# Mutating a minibinder against a bacterial cyclophilin-like domain

The target was a bacterial cyclophilin-like domain-containing protein.

Target sequence: MKDIILHIGDRKIPAVLNDTVAAKDFETRLPFHTAGYDSGIDYCCTAKEGKSDPNERQAGWKNGDINLAGGWFALLYAGEEGSKAYEDLMIIGRLEDVNDLKGLPKAIEITVTAAD

Starting minibinder: MSILEFIYQFFARQLKYGVEITNKTAENIRDMIRDNADEFPNDEIAEIVEEYGDELVDAPEEERAEILKELVEELAEFEEENQ

All structures and outcomes here were computed, and none was confirmed by experiment.

## Asparagine 28 to histidine

As I read the prediction, asparagine 28 to histidine was a large loss for binding relative to the starting design, the first parent. In the binder's second helix, Asn28 had hydrogen-bonded to the backbone of target Asp38. The variant could not be placed reliably, perhaps because a bulkier ring could not reproduce that bond.

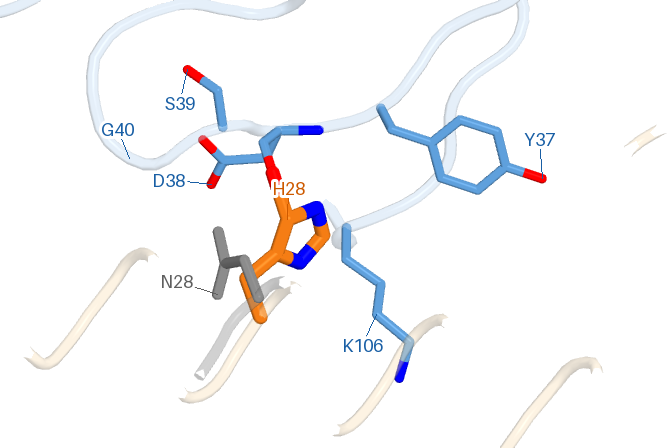
Asparagine 28 (gray) to histidine (orange), with target Tyr37, Asp38, Ser39, Gly40 and Lys106 in blue. Here and below, any dashes link polar atoms that lie close in one sampled model; the discussion ignores those that don't recur across predictions.

## Asparagine 28 to glutamine

The variant with asparagine 28 to glutamine was predicted to bind far less strongly than the parent, and its position was uncertain. Glutamine kept the amide but added a carbon, suggesting that the bond to the target's Asp38 backbone depended on reach as well as chemistry.

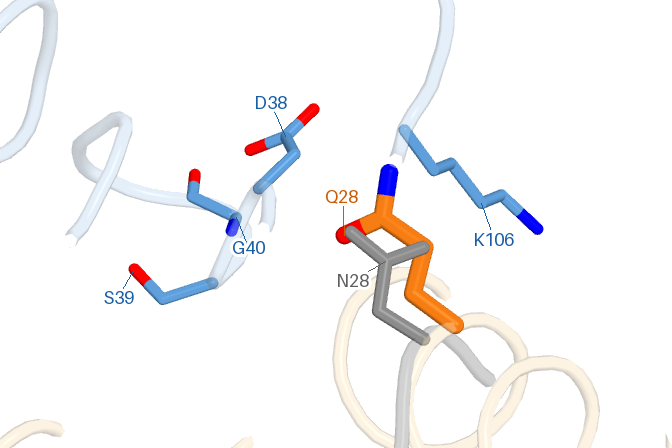
Asparagine 28 to glutamine, overlaid on the parent's pose near target Asp38, Ser39 and Lys106.

## Methionine 1 to arginine, phenylalanine 6 to tyrosine, aspartate 35 to lysine

For these three mutations, the predicted outcome was a loss of affinity. Binder Met1 had rested on target Thr46, first-helix Phe6 on target Gly36, Tyr37, Thr46 and Trp72, and second-helix Asp35 had grazed target Tyr37. Added polarity may have disturbed this packing, but no dependable complex emerged and no single mutation could be blamed.

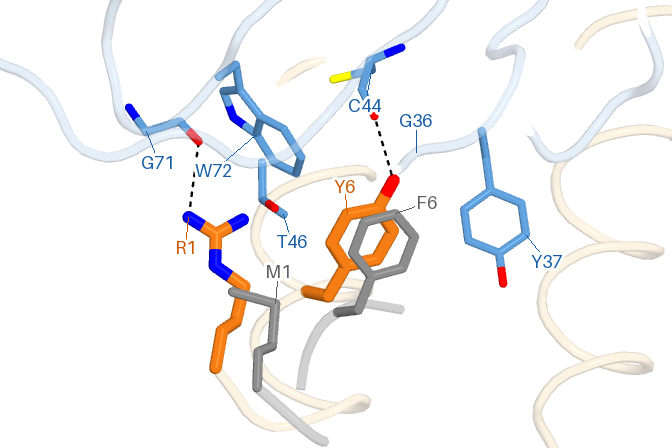
Phenylalanine 6 to tyrosine and methionine 1 to arginine, near target Tyr37, Thr46 and Trp72.

## Glutamate 20 to phenylalanine, threonine 25 to serine

Of the parent and this double variant, the better predicted binder was the variant, which became the parent. Binder loop residue Glu20 had lacked a lasting contact, whereas Phe20 brushed target Gly82. In the second helix, Ser25 kept threonine's hydrogen bond to the backbone of target Ser39 while shedding a methyl group. Binder Phe10 also gained packing against target Trp72. The contributions of the two mutations could not be separated.

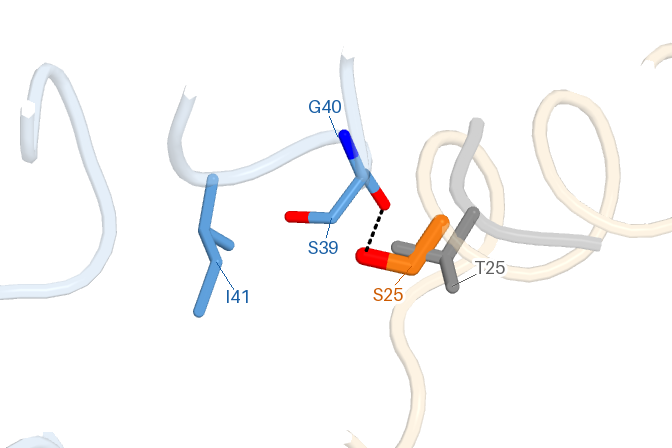
Threonine 25 to serine, beside target Ser39, Gly40 and Ile41.

## Arginine 13 to serine, tyrosine 17 to glycine

I read this pair as a large predicted loss for binding. In the binder's first helix, Arg13 had formed a salt bridge with target Asp42 and lain against Cys44 and Trp72, while binder Tyr17 had met target Tyr86. The variant had no clear placement. Its small residues presumably could replace neither charge nor packing, and glycine may also have loosened the helix.

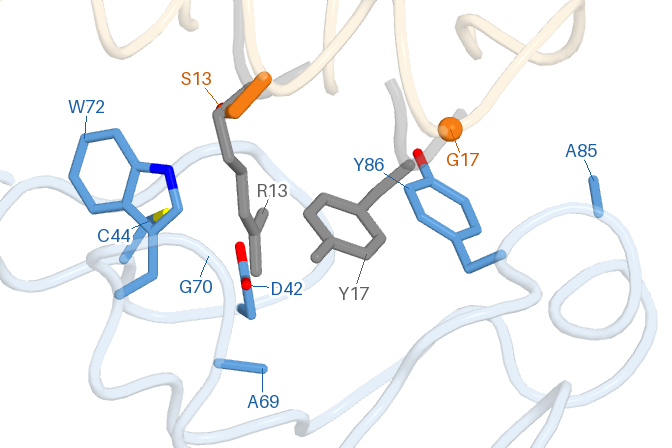
Arginine 13 to serine and tyrosine 17 to glycine, with target Asp42, Cys44, Trp72 and Tyr86.

## Glutamine 9 to phenylalanine, tyrosine 17 to phenylalanine, lysine 24 to arginine

This variant was modelled as binding more strongly than the parent, and all three mutations were carried forward. In the binder's second helix, Arg24 kept lysine's packing against target Gly40 and hydrogen bond to Tyr77, adding packing against Tyr77 and a salt bridge with Asp38. Arginine's broad, charged tip plausibly suited several partners at once.

Binder Phe17 traded packing against target Tyr86 for Trp61, with a backbone hydrogen bond to Tyr86. First-helix Phe9 only skimmed target Trp72, where glutamine had packed, and binder Asn28 gained a backbone hydrogen bond to target Tyr37. The credit belonged to the combination.

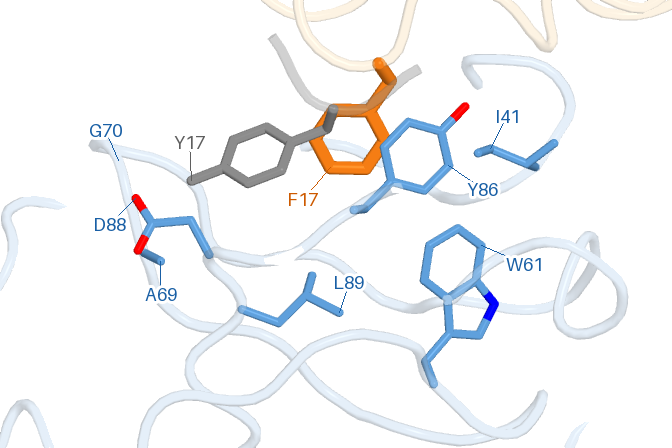
Tyrosine 17 to phenylalanine, among target Ile41, Trp61 and Tyr86.

## Methionine 32 to leucine

For methionine 32 to leucine, the predicted outcome was a gain of affinity, making this variant the parent. Met32, in the binder's second helix, had leaned on target Tyr37. Leucine kept that packing and recovered a backbone hydrogen bond to Tyr37 seen in the starting design. Its less flexible side chain may have seated the helix more steadily against the ring.

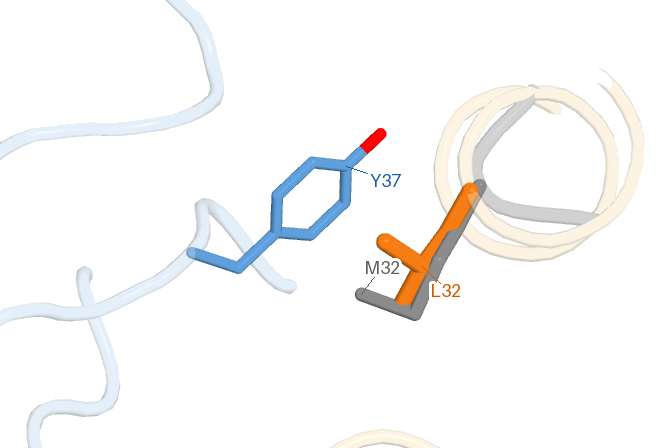
Methionine 32 to leucine, next to target Tyr37.

## Phenylalanine 10 to leucine

Between the parent and the variant with phenylalanine 10 to leucine, the parent was by far the better predicted binder. From the binder's first helix, Phe10 had contacted target Tyr37, Ser39, Cys44 and Trp72. Leucine lost Ser39 while keeping the others, suggesting that this patch needed the reach and flat face of a ring.

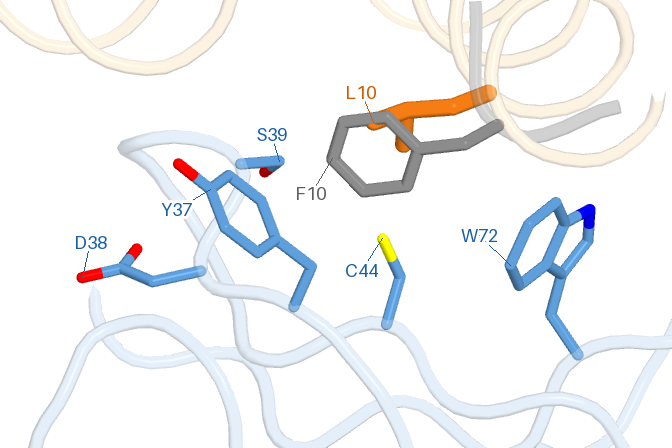
Phenylalanine 10 to leucine, with target Tyr37, Ser39, Cys44 and Trp72.

## Glutamine 14 to isoleucine

As I saw it, glutamine 14 to isoleucine was a large loss for predicted binding. Gln14, in the binder's first helix, had made only glancing contact with target Ser39 and Cys44, too little to explain the result. A branched, nonpolar residue may have fitted poorly there, but the variant's uncertain placement left that open.

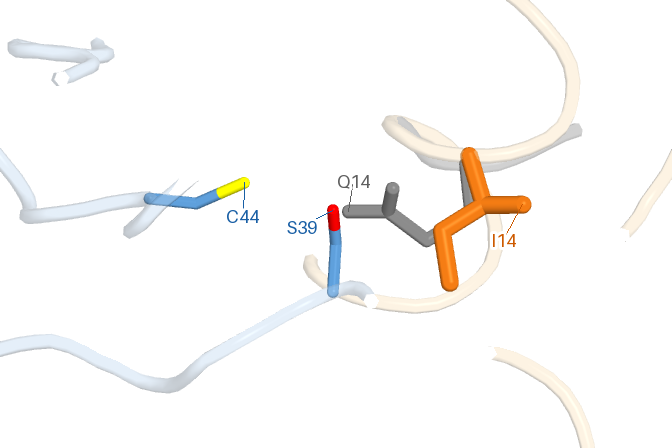
Glutamine 14 to isoleucine, superimposed on the parent's pose beside target Ser39 and Cys44.

## Phenylalanine 10 to leucine, phenylalanine 40 to leucine

With both mutations, the variant was expected to bind far less strongly than the parent, and it found no convincing position. Phe40 sat in a binder loop without persistent target contact. Removing the binder's Phe10 ring had been very costly alone and could have accounted for the drop.

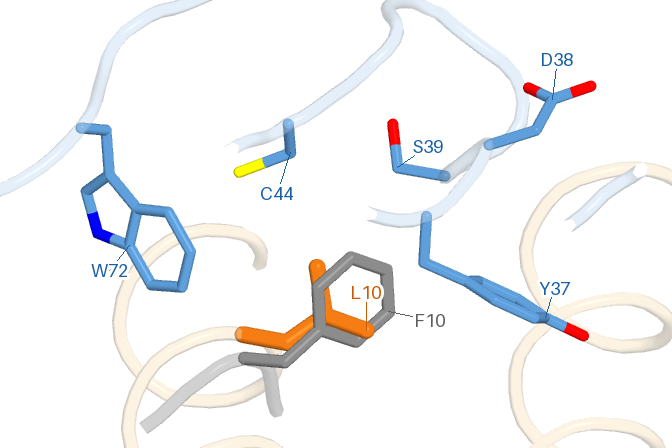
Phenylalanine 10 to leucine, near target Tyr37, Cys44 and Trp72.

## Phenylalanine 10 to leucine, isoleucine 45 to valine

The computed outcome for this pair was a large loss of affinity. Binder Leu10 held none of phenylalanine's contacts steadily, and position 45, in the third helix, had no stable target contact before or after. Binder Phe9 gained packing against target Trp72, apparently too little to compensate.

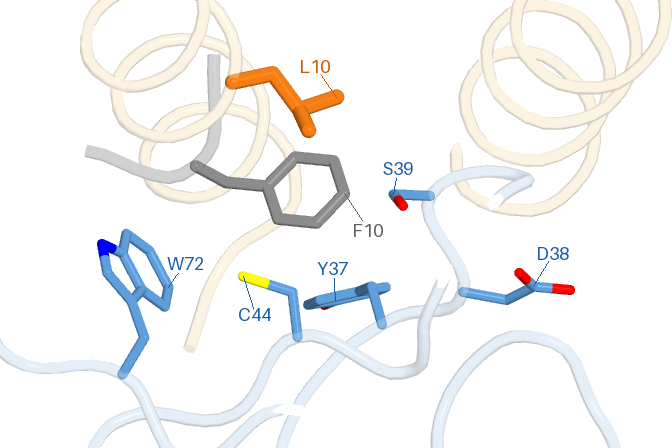
Phenylalanine 10 to leucine, alongside target Tyr37, Ser39 and Trp72.

## Phenylalanine 10 to leucine, asparagine 42 to serine, asparagine 82 to tyrosine

Of the parent and this triple variant, the prediction strongly favored the parent. Neither binder Asn42, in a loop, nor Asn82, in the fourth helix, had consistently touched the target. The modelled complex was unreliable, and the missing ring at binder position 10 was again the likeliest cause.

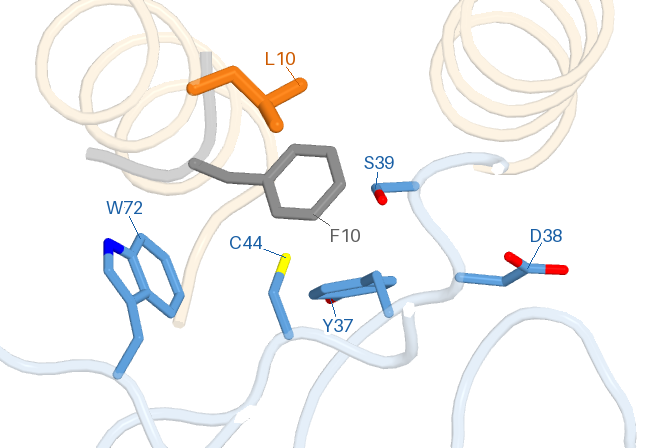
Phenylalanine 10 to leucine, shown with target Tyr37, Asp38, Ser39, Cys44 and Trp72.

## Serine 25 to isoleucine, leucine 32 to methionine

To my eye, these mutations were a large predicted loss for binding. Lacking a hydroxyl, binder Ile25 gave up the hydrogen bond to the target's Ser39 backbone and lay against Gly40 and Ile41. Binder Met32 still touched target Tyr37 but lost its backbone hydrogen bond.

Binder Phe6 also lost target Gly36, while binder Asn28 exchanged its contacts with target Tyr37 and Lys106 for packing against Ser39. Methionine had already fared worse than leucine, so the lost hydroxyl was probably only part of the cause.

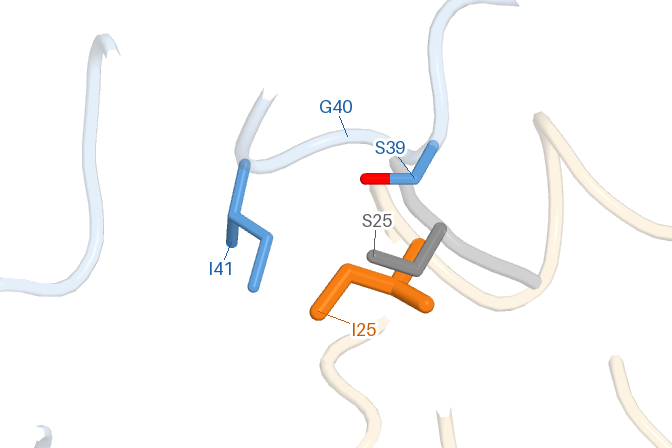
Serine 25 to isoleucine, beside target Ser39, Gly40 and Ile41.

## Phenylalanine 6 to valine

The variant with phenylalanine 6 to valine was predicted to bind much more weakly than the parent. The binder's ring had spanned target Gly36, Tyr37, Thr46 and Trp72, whereas valine sustained no contact. It was probably too short to reach that surface.

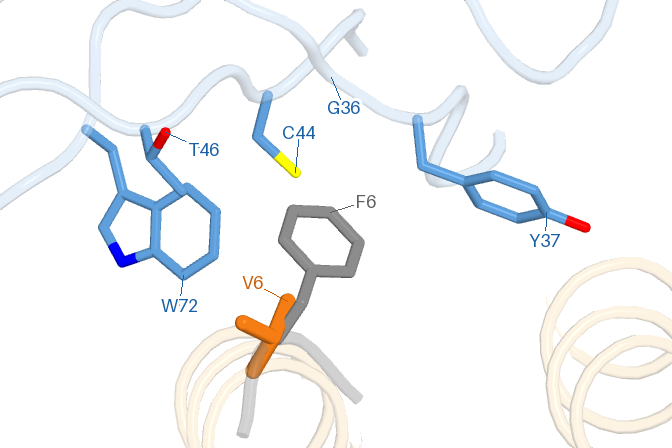
Phenylalanine 6 to valine, with target Gly36, Tyr37, Thr46 and Trp72.

## Asparagine 42 to serine, aspartate 58 to glutamate

For this pair, the predicted outcome was essentially no change in affinity, and the parent was retained. Neither binder position, 42 in a loop or 58 in the third helix, engaged the target steadily before or after, which probably explained the tolerance.

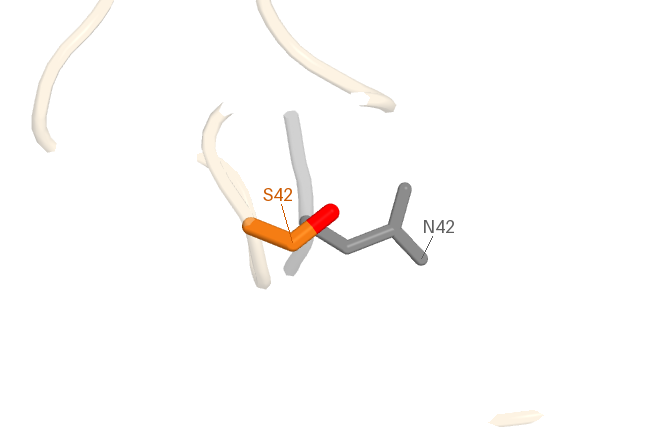
Asparagine 42 to serine, with no target residue near enough to draw.

## Phenylalanine 10 to leucine, lysine 16 to arginine

Between this variant and the parent, the better predicted binder was the parent, by a wide margin. Lys16, in the binder's first helix, had no regular target partner, and arginine preserved its charge. No trustworthy arrangement emerged, but the loss matched every other variant carrying Leu10.

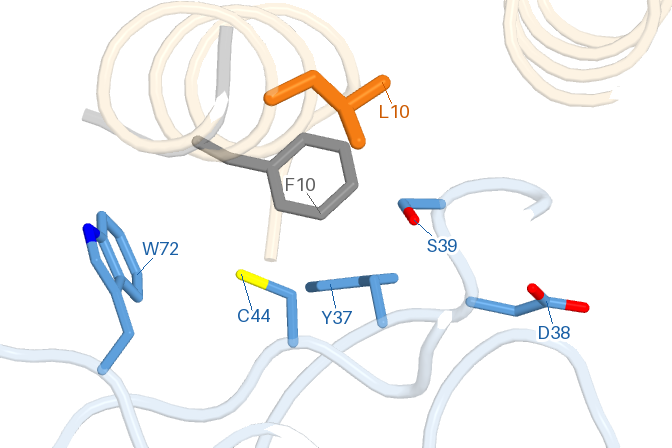
Phenylalanine 10 to leucine, amid target Tyr37, Ser39, Cys44 and Trp72.

## Arginine 24 to tryptophan, aspartate 31 to glycine

I took this pair to be a large loss for predicted binding. Both mutations removed salt bridges from the binder's second helix: Arg24 had paired with target Asp38, besides contacting Gly40 and Tyr77, and binder Asp31 with target Lys106. The variant could not be positioned with confidence. Lost charges, tryptophan's bulk and glycine's flexibility could all have contributed.

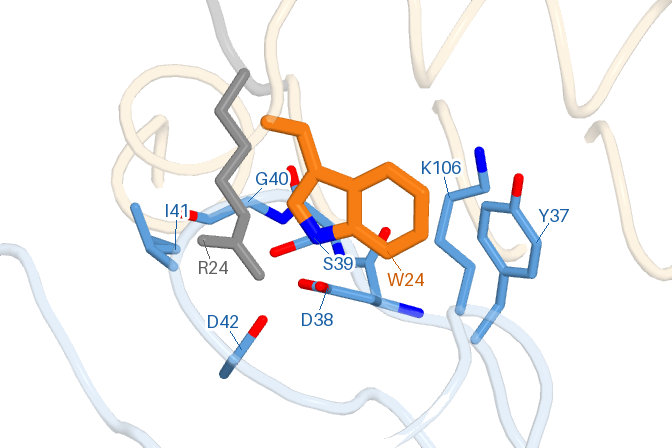
Arginine 24 to tryptophan, overlaid on the parent's pose near target Asp38, Gly40 and Lys106.

## The best design and what the target favored

The best design carried glutamine 9, tyrosine 17 and glutamate 20 each to phenylalanine, lysine 24 to arginine, threonine 25 to serine and methionine 32 to leucine. It was predicted to bind far better than the start, with a confidently modelled interface.

Its sequence: MSILEFIYFFFARQLKFGVFITNRSAENIRDLIRDNADEFPNDEIAEIVEEYGDELVDAPEEERAEILKELVEELAEFEEENQ

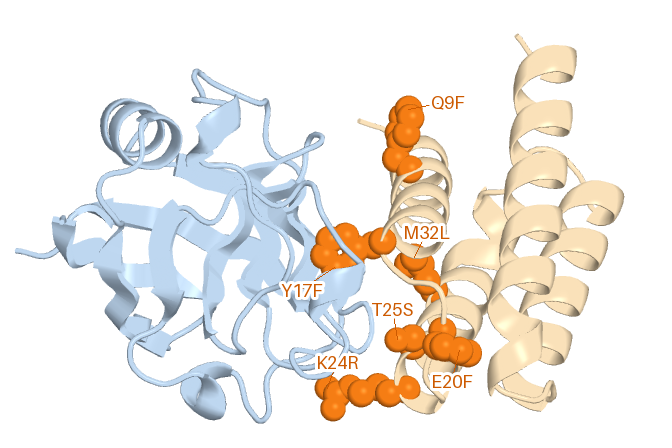
The whole complex, with the target pale blue, the binder pale orange and the side chains changed from the start as orange spheres.

On the binder's first helix, the predictions favored aromatic packing: Phe6 and Phe10 against the target surface around Tyr37 and Trp72, and Phe17 against target Ile41, Trp61 and Tyr86. Binder Arg13 supplied a long, positive side chain for target Asp42.

On the second helix, they favored compact polar residues, Ser25 and Asn28, bonding to the target backbone at Ser39 and Asp38, and hydrophobic Leu32 against target Tyr37. Binder Arg24 and Asp31 complemented the charges of target Asp38 and Lys106.

Single mutations gave the clearest warnings: the predictions disfavored smaller aliphatic residues at binder positions 6 and 10, isoleucine at 14 and larger polar residues at 28. Combined mutations argued, less directly, against removing the salt bridges or the hydroxyl at binder position 25.